Client: The target is a YCII-related domain-containing protein from a Deltaproteobacteria bacterium, possibly just one domain of it. Its sequence is MKFMLLIVGGDPDLPQPSEAQMGSMLAQFQQIGADLTAQGKLVHSARLRPNAEAKTVKLAGDGKRVIVDGPFTETKEAVGGYYLGDFVSEAEAIEWARRFPPFFHIEVRQVWEM

My starting nanobody, numbered sequentially along the chain, is EVQLVESGGGLVQPGGSLRLSCTTSTSISSFQVMGWYRQAPGKQRELVASIISDGRTYYADSMKGRFTISRDNARNTVFLEMNNLTTEDTAVYYCNAATWEDSFTLIQYWGQGTQVTVSS

The two are predicted to dock like this:
Amino acid sequence: MKFMLLIVGGDPDLPQPSEAQMGSMLAQFQQIGADLTAQGKLVHSARLRPNAEAKTVKLAGDGKRVIVDGPFTETKEAVGGYYLGDFVSEAEAIEWARRFPPFFHIEVRQVWEM
Amino acid sequence: EVQLVESGGGLVQPGGSLRLSCTTSTSISSFQVMGWYRQAPGKQRELVASIISDGRTYYADSMKGRFTISRDNARNTVFLEMNNLTTEDTAVYYCNAATWEDSFTLIQYWGQGTQVTVSS
Repeated sequence: MKFMLLIVGGDPDLPQPSEAQMGSMLAQFQQIGADLTAQGKLVHSARLRPNAEAKTVKLAGDGKRVIVDGPFTETKEAVGGYYLGDFVSEAEAIEWARRFPPFFHIEVRQVWEM
Repeated sequence: EVQLVESGGGLVQPGGSLRLSCTTSTSISSFQVMGWYRQAPGKQRELVASIISDGRTYYADSMKGRFTISRDNARNTVFLEMNNLTTEDTAVYYCNAATWEDSFTLIQYWGQGTQVTVSS
């Protein structure tokens, strides 16, 4: 079963990492990716560019597409990266999600197998 | 350009042993994970064994105790020692290497594969 682990940043209620914590955070993300890969569970992963570089192609009220700056949501919270993994269950995916640094929320969502 | 070249495959009798080698065109220390996968006809590619840059190893349950993965950094080579082979081990064996690029993007490299045939 494939699950997307979405790395969600920007919640003002979460702690902000120090410069030292930012350096160790990269290594923590890479270690999770290495562990998933070593177990044959990692399908893809990537870090996204900053929210300010995002564009949203919205539907307008007349059904036409309008391009706006920023990610889809109007809140500060946005996806900054993802891991796509192959897991035996949702429970396993959630246990892997618990390993991420405490500066992000992790959204766990199953991918349709089409 | 990264290239992975497998060798050591061939025909072997049941109960026999083989040692597969995978040599990389770049320093093996540049990869976070290296491993061996196999694919039998009509089946999905499956993990056999992997080794992480910190030396930890992982084995698929069906290979545990029969197969050993190791690496030689000086020779840019990863080995798979296969013992007590059965006809069910007949497959193409692929070397795999993975590293993080400049971002969190995972890059995987694959060899062209080496055939292992277990037959009496």

What is the site like?

Consultant: It spans a helical stretch of the target, from Leu26 to Gln39, a short loop, and neighboring strands that include Ser45, Ala46 and Arg47. All structures here are computed, as is every verdict on whether a change helps, harms or preserves binding; nothing is measured.

Client: With the starting design as the running best, is a variant with Tyr58Ser and Phe104Pro a stronger binder or a weaker one?

Consultant: Much weaker, by prediction, with no reliable binding position. Originally, Tyr58 in CDR2 rests on the target's Ala38 and Gln39. Phe104 in CDR3 lies against target Leu26, Phe29, Ala46 and Arg47, and its backbone hydrogen-bonds to Ser45. Both rings go, and proline has no backbone NH to donate, so either change could be responsible.

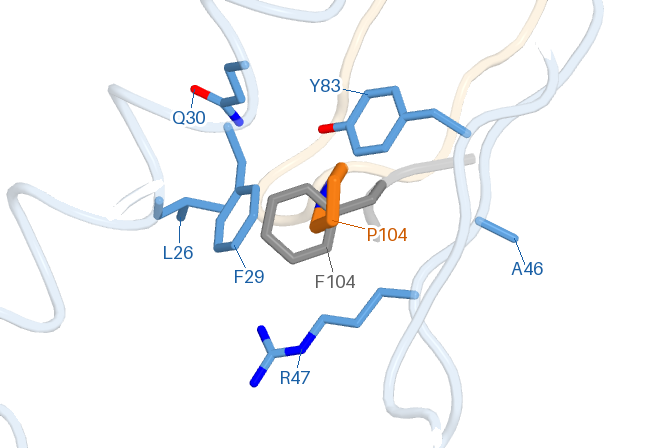
Phe104Pro near target Leu26, Phe29 and Arg47, with the old side chain gray, the new one orange and target residues blue. The close-ups each come from a single predicted structure, whose polar contacts are dashed; only those that persist from model to model count as bonds in the text.

Client: If Ser50Arg and Arg56Tyr go into CDR2, is the complex more or less stable?

Consultant: Far less stable in the model, which cannot place the binder with confidence. Ser50 normally hydrogen-bonds to the backbone of target Ala38, and Arg56 forms a salt bridge with target Asp35. Arginine may be too bulky at 50, while tyrosine lacks the charge at 56.

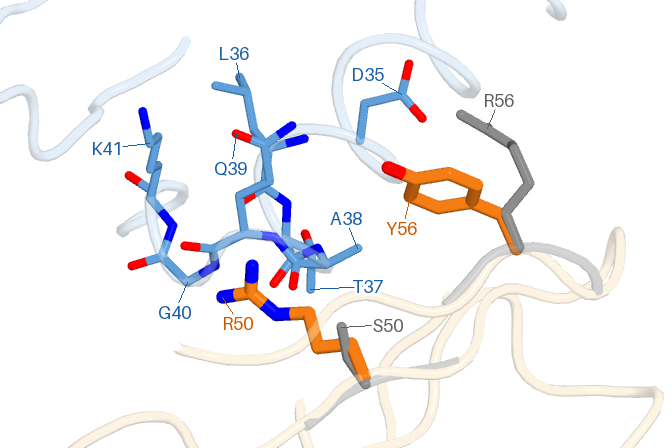
Ser50Arg and Arg56Tyr, laid onto the earlier design's pose, near target Asp35 and Ala38.

Client: With Arg56Asn and Gln108Tyr, does the binder still hold on as well?

Consultant: No, its predicted hold is much poorer. Asn56 gives up the salt bridge and finds no lasting partner. In CDR3, Gln108 only grazes target Leu42, whereas Tyr108 touches and hydrogen-bonds to target Thr37. That new contact does not rescue the pair.

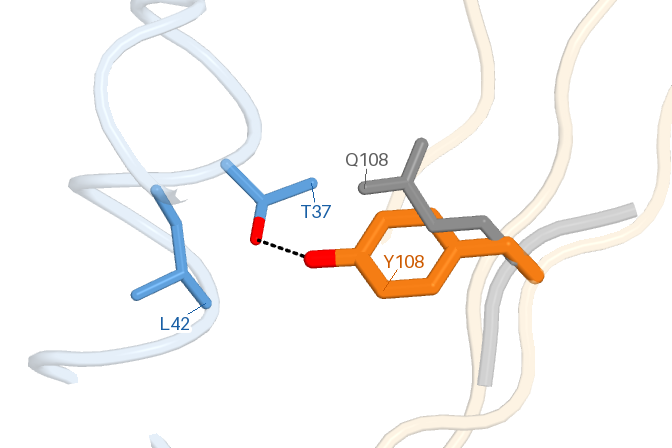
Gln108Tyr near target Thr37 and Leu42.

Client: Is the Ser50Pro and Tyr58Phe variant stronger or weaker?

Consultant: It is predicted to be far weaker, with no dependable pose. Both changes remove a hydroxyl near target Ala38. Proline cannot supply serine's side-chain hydrogen bond and may distort the binder's strand, but the two effects cannot be separated.

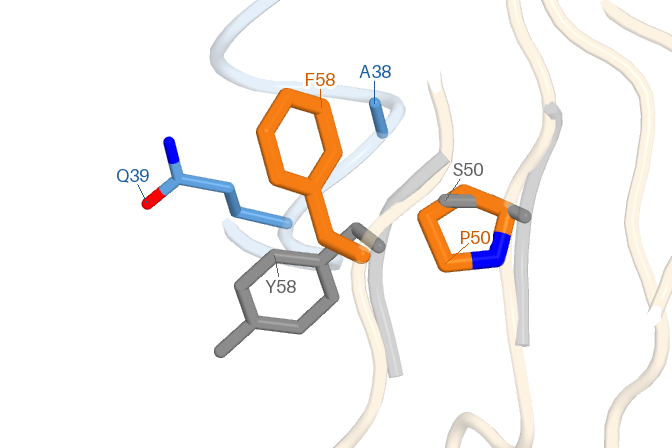
Tyr58Phe and Ser50Pro, laid onto the earlier design's pose, beside target Ala38 and Gln39.

Client: What does Tyr58Asn alone do to the stability of the complex?

Consultant: It lowers the computed stability. Asparagine only skims target Ala38 and Gln39, and a new contact between binder Ser103 and target Leu26 does not compensate. The ring's broad surface probably matters here.

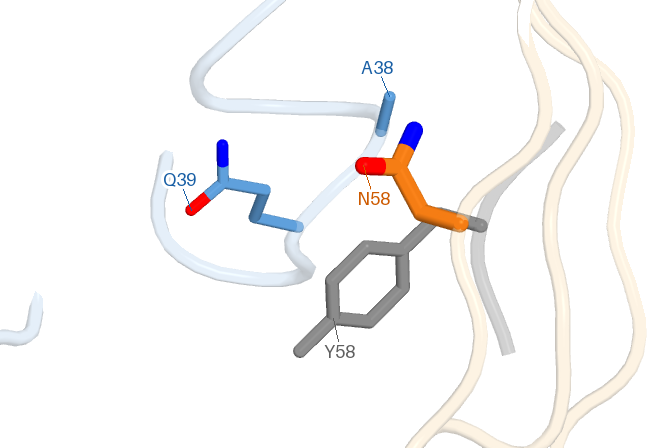
Tyr58Asn beside target Ala38 and Gln39.

Client: Does a variant with Ile52Tyr and Phe104Tyr keep its grip?

Consultant: Yes, and the predicted grip improves, making this the running best. In CDR2, Ile52 touches only target Ala38; Tyr52 also covers Ala34 and Asp35 and hydrogen-bonds to Asp35, while binder Arg56 loses its salt bridge. Tyr104 stays against target Leu26, Phe29 and Arg47, trading the Ala46 contact and Ser45 bond for a hydrogen bond to Arg47. The binder's framework also reaches target Gly40. Either tyrosine could account for the gain.

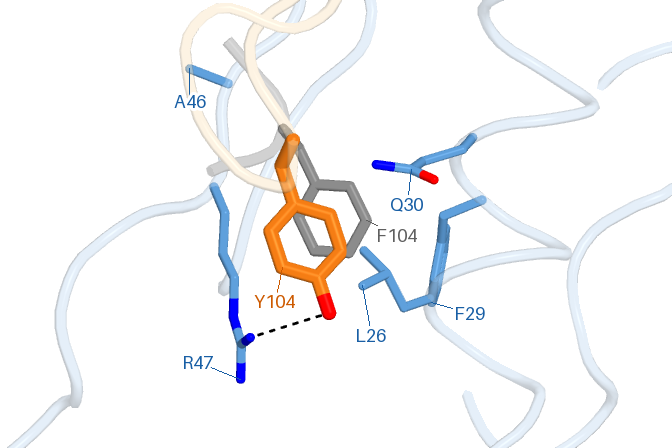
Phe104Tyr among target Leu26, Phe29, Ala46 and Arg47.

Client: Is Ser103Gln stronger or weaker than that running best?

Consultant: Neither; predicted binding is equivalent, so serine stays. Both residues lean on target Leu26 and hydrogen-bond to target Gln30 through their own backbone, which needs no particular side chain.

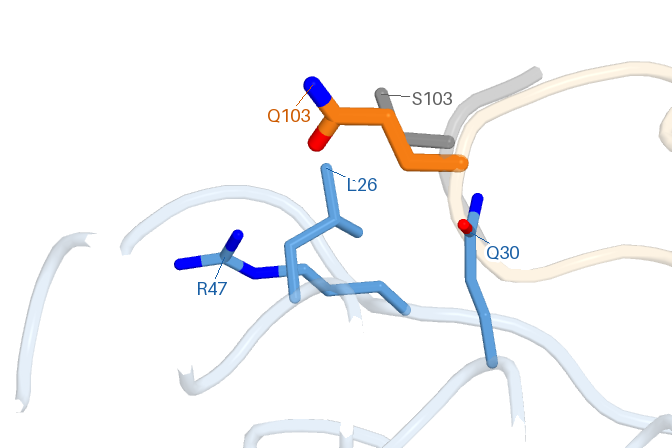
Ser103Gln near target Leu26, Gln30 and Arg47.

Client: If Asp102Asn goes into CDR3, is the complex more or less stable?

Consultant: More stable, as modelled, and the change is kept. Asp102 has no consistent target contact, and Asn102 merely brushes target Arg47. Elsewhere, binder Trp100 gains target Gly33 and Ala34, and binder Tyr58 recovers its contact with Ala38, while a few others fade, including Tyr104's with target Leu26. Removing the charge may let the loop settle differently, but the local contacts do not explain the gain.

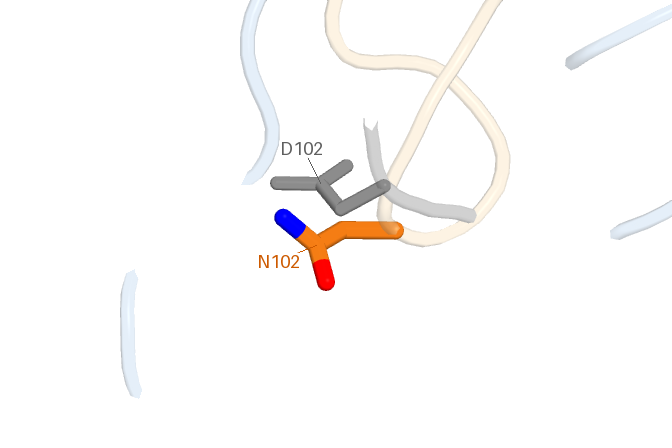
Asp102Asn, with the old binder laid onto the new pose and no target residue close enough to draw.

Client: Does Gln32His, in CDR1, hold onto the target as well?

Consultant: No, it is expected to hold less well. Histidine rests against target Gln30 and hydrogen-bonds to it, where glutamine hardly reaches. However, binder Tyr104 loses target Ile7, and binder Leu106 loses a backbone hydrogen bond to target Ser45. The local gain seems to come at CDR3's expense.

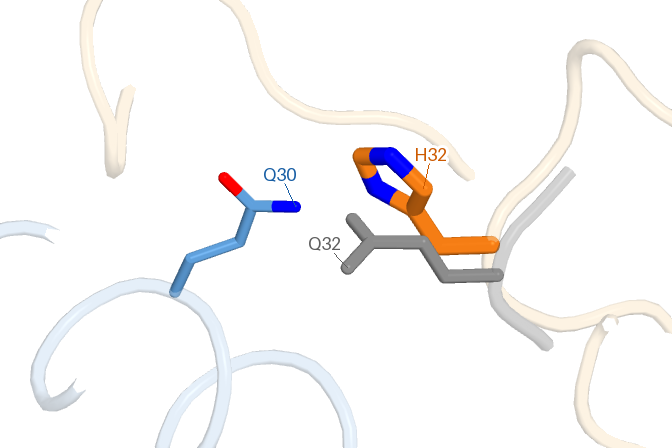
Gln32His beside target Gln30.

Client: Do Tyr104Thr and Gln108Val make a stronger or a weaker binder?

Consultant: A weaker one, the prediction says. In the running best, Tyr104 nestles among target Ile7, Phe29, Ala46, Arg47, Gly81 and Tyr83, with hydrogen bonds to Ser45 and the Gly80 backbone. Threonine retains only Arg47. Val108 loses glutamine's faint contact with target Leu42 and Val43. The emptied pocket is the likelier cause, though neither change is isolated.

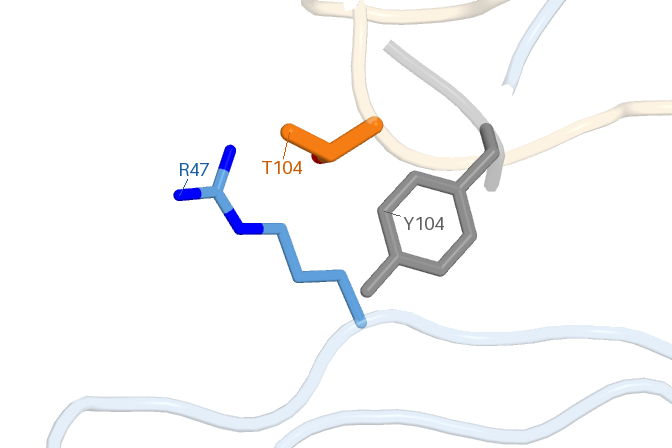
Tyr104Thr near target Arg47, with the old binder laid onto the new pose.

Client: And is the complex more or less stable with Tyr52Leu and Tyr104Phe?

Consultant: Less stable, by computation. Leu52 keeps target Ala34 and Ala38 but lets go of Asp35, which pairs with binder Arg56 again. Phe104 keeps target Phe29, Arg47 and the Ser45 bond, but sits toward Leu26, away from Ile7, Gly80, Gly81 and Tyr83. Both positions lose contacts, so either may contribute.

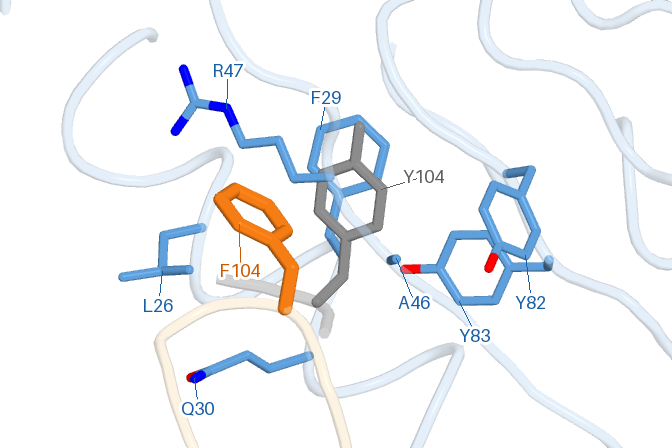
Tyr104Phe among target Leu26, Phe29, Arg47 and Tyr83.

Client: Does Gln32His together with Trp100Phe hold on as well as the running best?

Consultant: Yes, and even better in the prediction, so both are carried forward. His32 again hydrogen-bonds to target Gln30. Phe100 keeps tryptophan's contacts with target Gln30, Gly33, Ala34 and Leu42, shedding Thr37, and binder Ser103 gains a hydrogen bond to the backbone of target Leu26. Since histidine alone is unfavorable, Phe100 makes the difference, on its own or in combination. Perhaps the smaller ring leaves room for histidine without displacing CDR3.

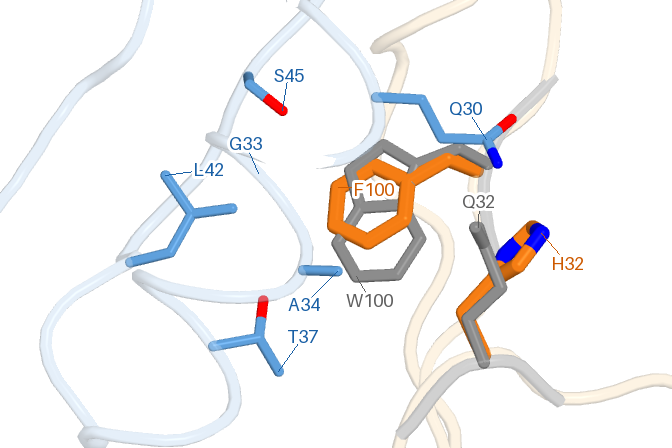
Trp100Phe and Gln32His near target Gln30, Gly33, Ala34 and Leu42.

Client: Is Thr105Tyr a stronger binder or a weaker one?

Consultant: Its predicted binding is weaker. Both residues touch target Ala46, but only threonine hydrogen-bonds to the backbone of target Arg47. Binder Leu106 also loses a backbone bond to target Ser45. A short hydroxyl side chain apparently helps CDR3 lie close along this strand.

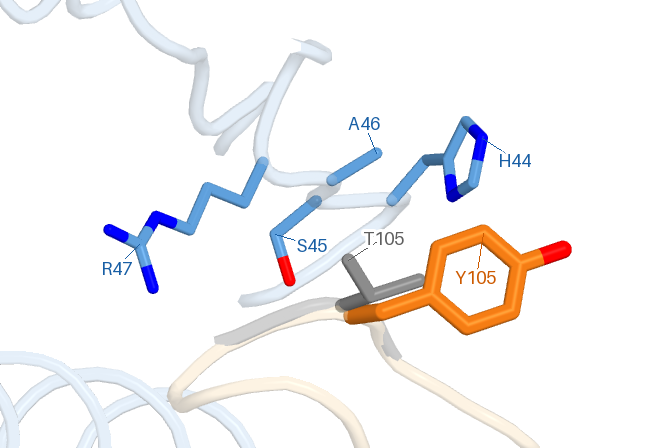
Thr105Tyr beside target Ser45, Ala46 and Arg47.

Client: If Phe100His and Tyr104Leu go in, how stable is the complex?

Consultant: Much less stable in the model. The more polar His100 retains only target Gln30, and binder His32 loses its hold on that residue. Leu104 keeps much of the pocket but misses target Ile7, Gly81 and the Gly80 bond. Poorer nonpolar packing at both positions is a plausible cause.

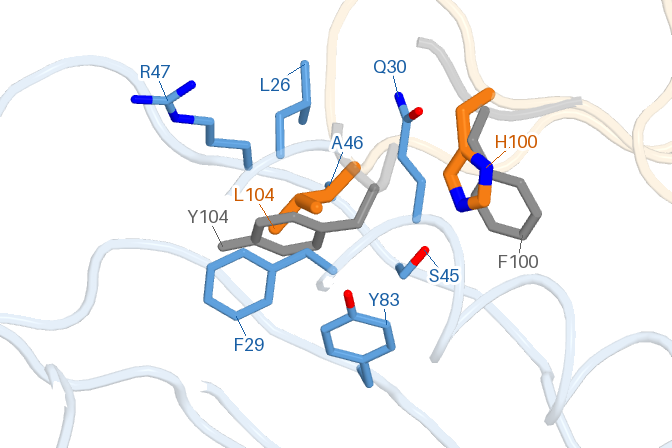
Tyr104Leu and Phe100His near target Phe29, Gln30, Arg47 and Tyr83.

Client: Does Tyr104Met alone preserve the hold?

Consultant: Yes, the predicted hold is about the same, and tyrosine stays. Methionine loses target Ile7 and the Gly80 bond, yet keeps Phe29, Ala46, Arg47, Gly81, Tyr83 and the Ser45 bond. Binder Asn102 also settles against target Arg47. Filling the pocket seems to matter more than having a ring or hydroxyl.

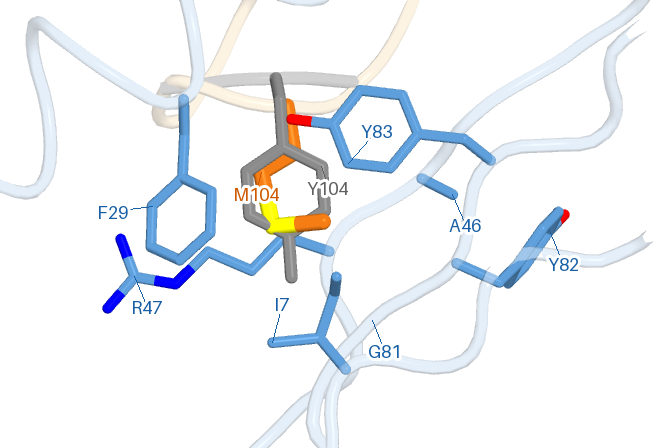
Tyr104Met among target Phe29, Arg47, Gly81 and Tyr83.

Client: Is the Ser103Arg variant stronger or weaker?

Consultant: Far weaker by prediction, with no trustworthy placement. Ser103 sits against target Leu26 and hydrogen-bonds to its backbone. Glutamine is tolerated in an earlier design, so size alone may not explain this; arginine's extra length, or its charge near target Arg47, might.

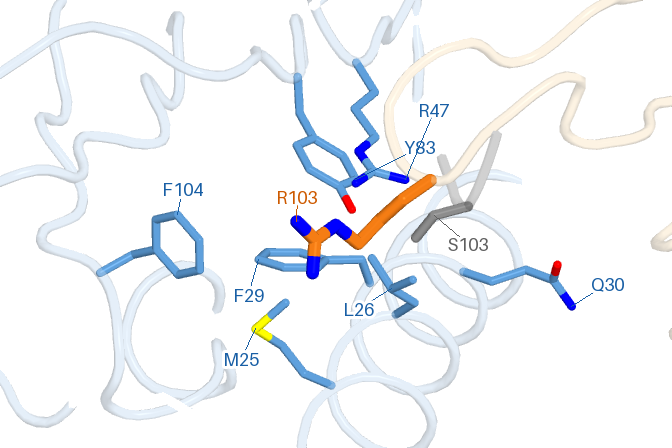
Ser103Arg, laid onto the earlier design's pose, near target Leu26, Gln30 and Arg47.

Client: Which design is best overall?

Consultant: The one carrying Gln32His, Ile52Tyr, Trp100Phe, Asp102Asn and Phe104Tyr. Its interface is confidently modelled, and it is predicted to bind far better than the start. Its sequence is EVQLVESGGGLVQPGGSLRLSCTTSTSISSFHVMGWYRQAPGKQRELVASIYSDGRTYYADSMKGRFTISRDNARNTVFLEMNNLTTEDTAVYYCNAATFENSYTLIQYWGQGTQVTVSS

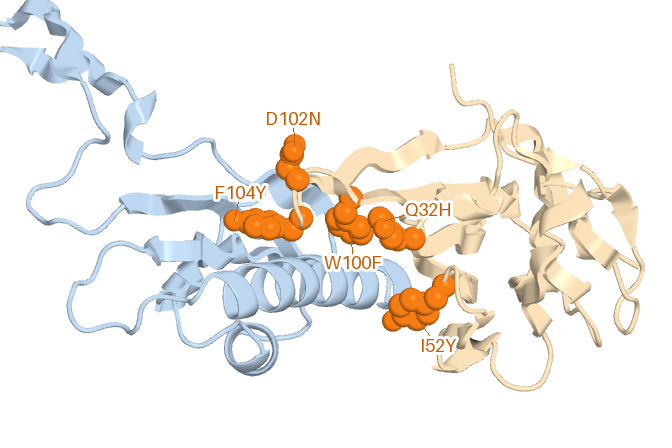
The whole final complex, with the target pale blue, the binder pale orange and side chains that differ from the start as orange spheres.

Client: So what does this target want from a binder?

Consultant: Along the target's strands, the predictions favor a long, largely nonpolar side chain at binder position 104, tyrosine or methionine, filling the pocket around target Phe29 and Tyr83. Beside it, Thr105 and Leu106 supply hydrogen bonds to target Arg47 and Ser45, and neutral asparagine is preferred to aspartate at 102.

Over the target's helix, they favor binder Phe100 paired with His32, Tyr52 reaching target Asp35, and Val33, Ser50 and Tyr58 around target Ala38. The binder's Arg56 salt bridge appears dispensable in designs with Tyr52.

They argue against arginine at 103, tyrosine at 105, asparagine at 58, and His32 alongside Trp100. Arginine or proline at 50, histidine at 100, and proline or threonine at 104 also look risky, though each appears only in paired changes. A new hydrogen bond counts for little if it costs CDR3 its fit along the target's strand.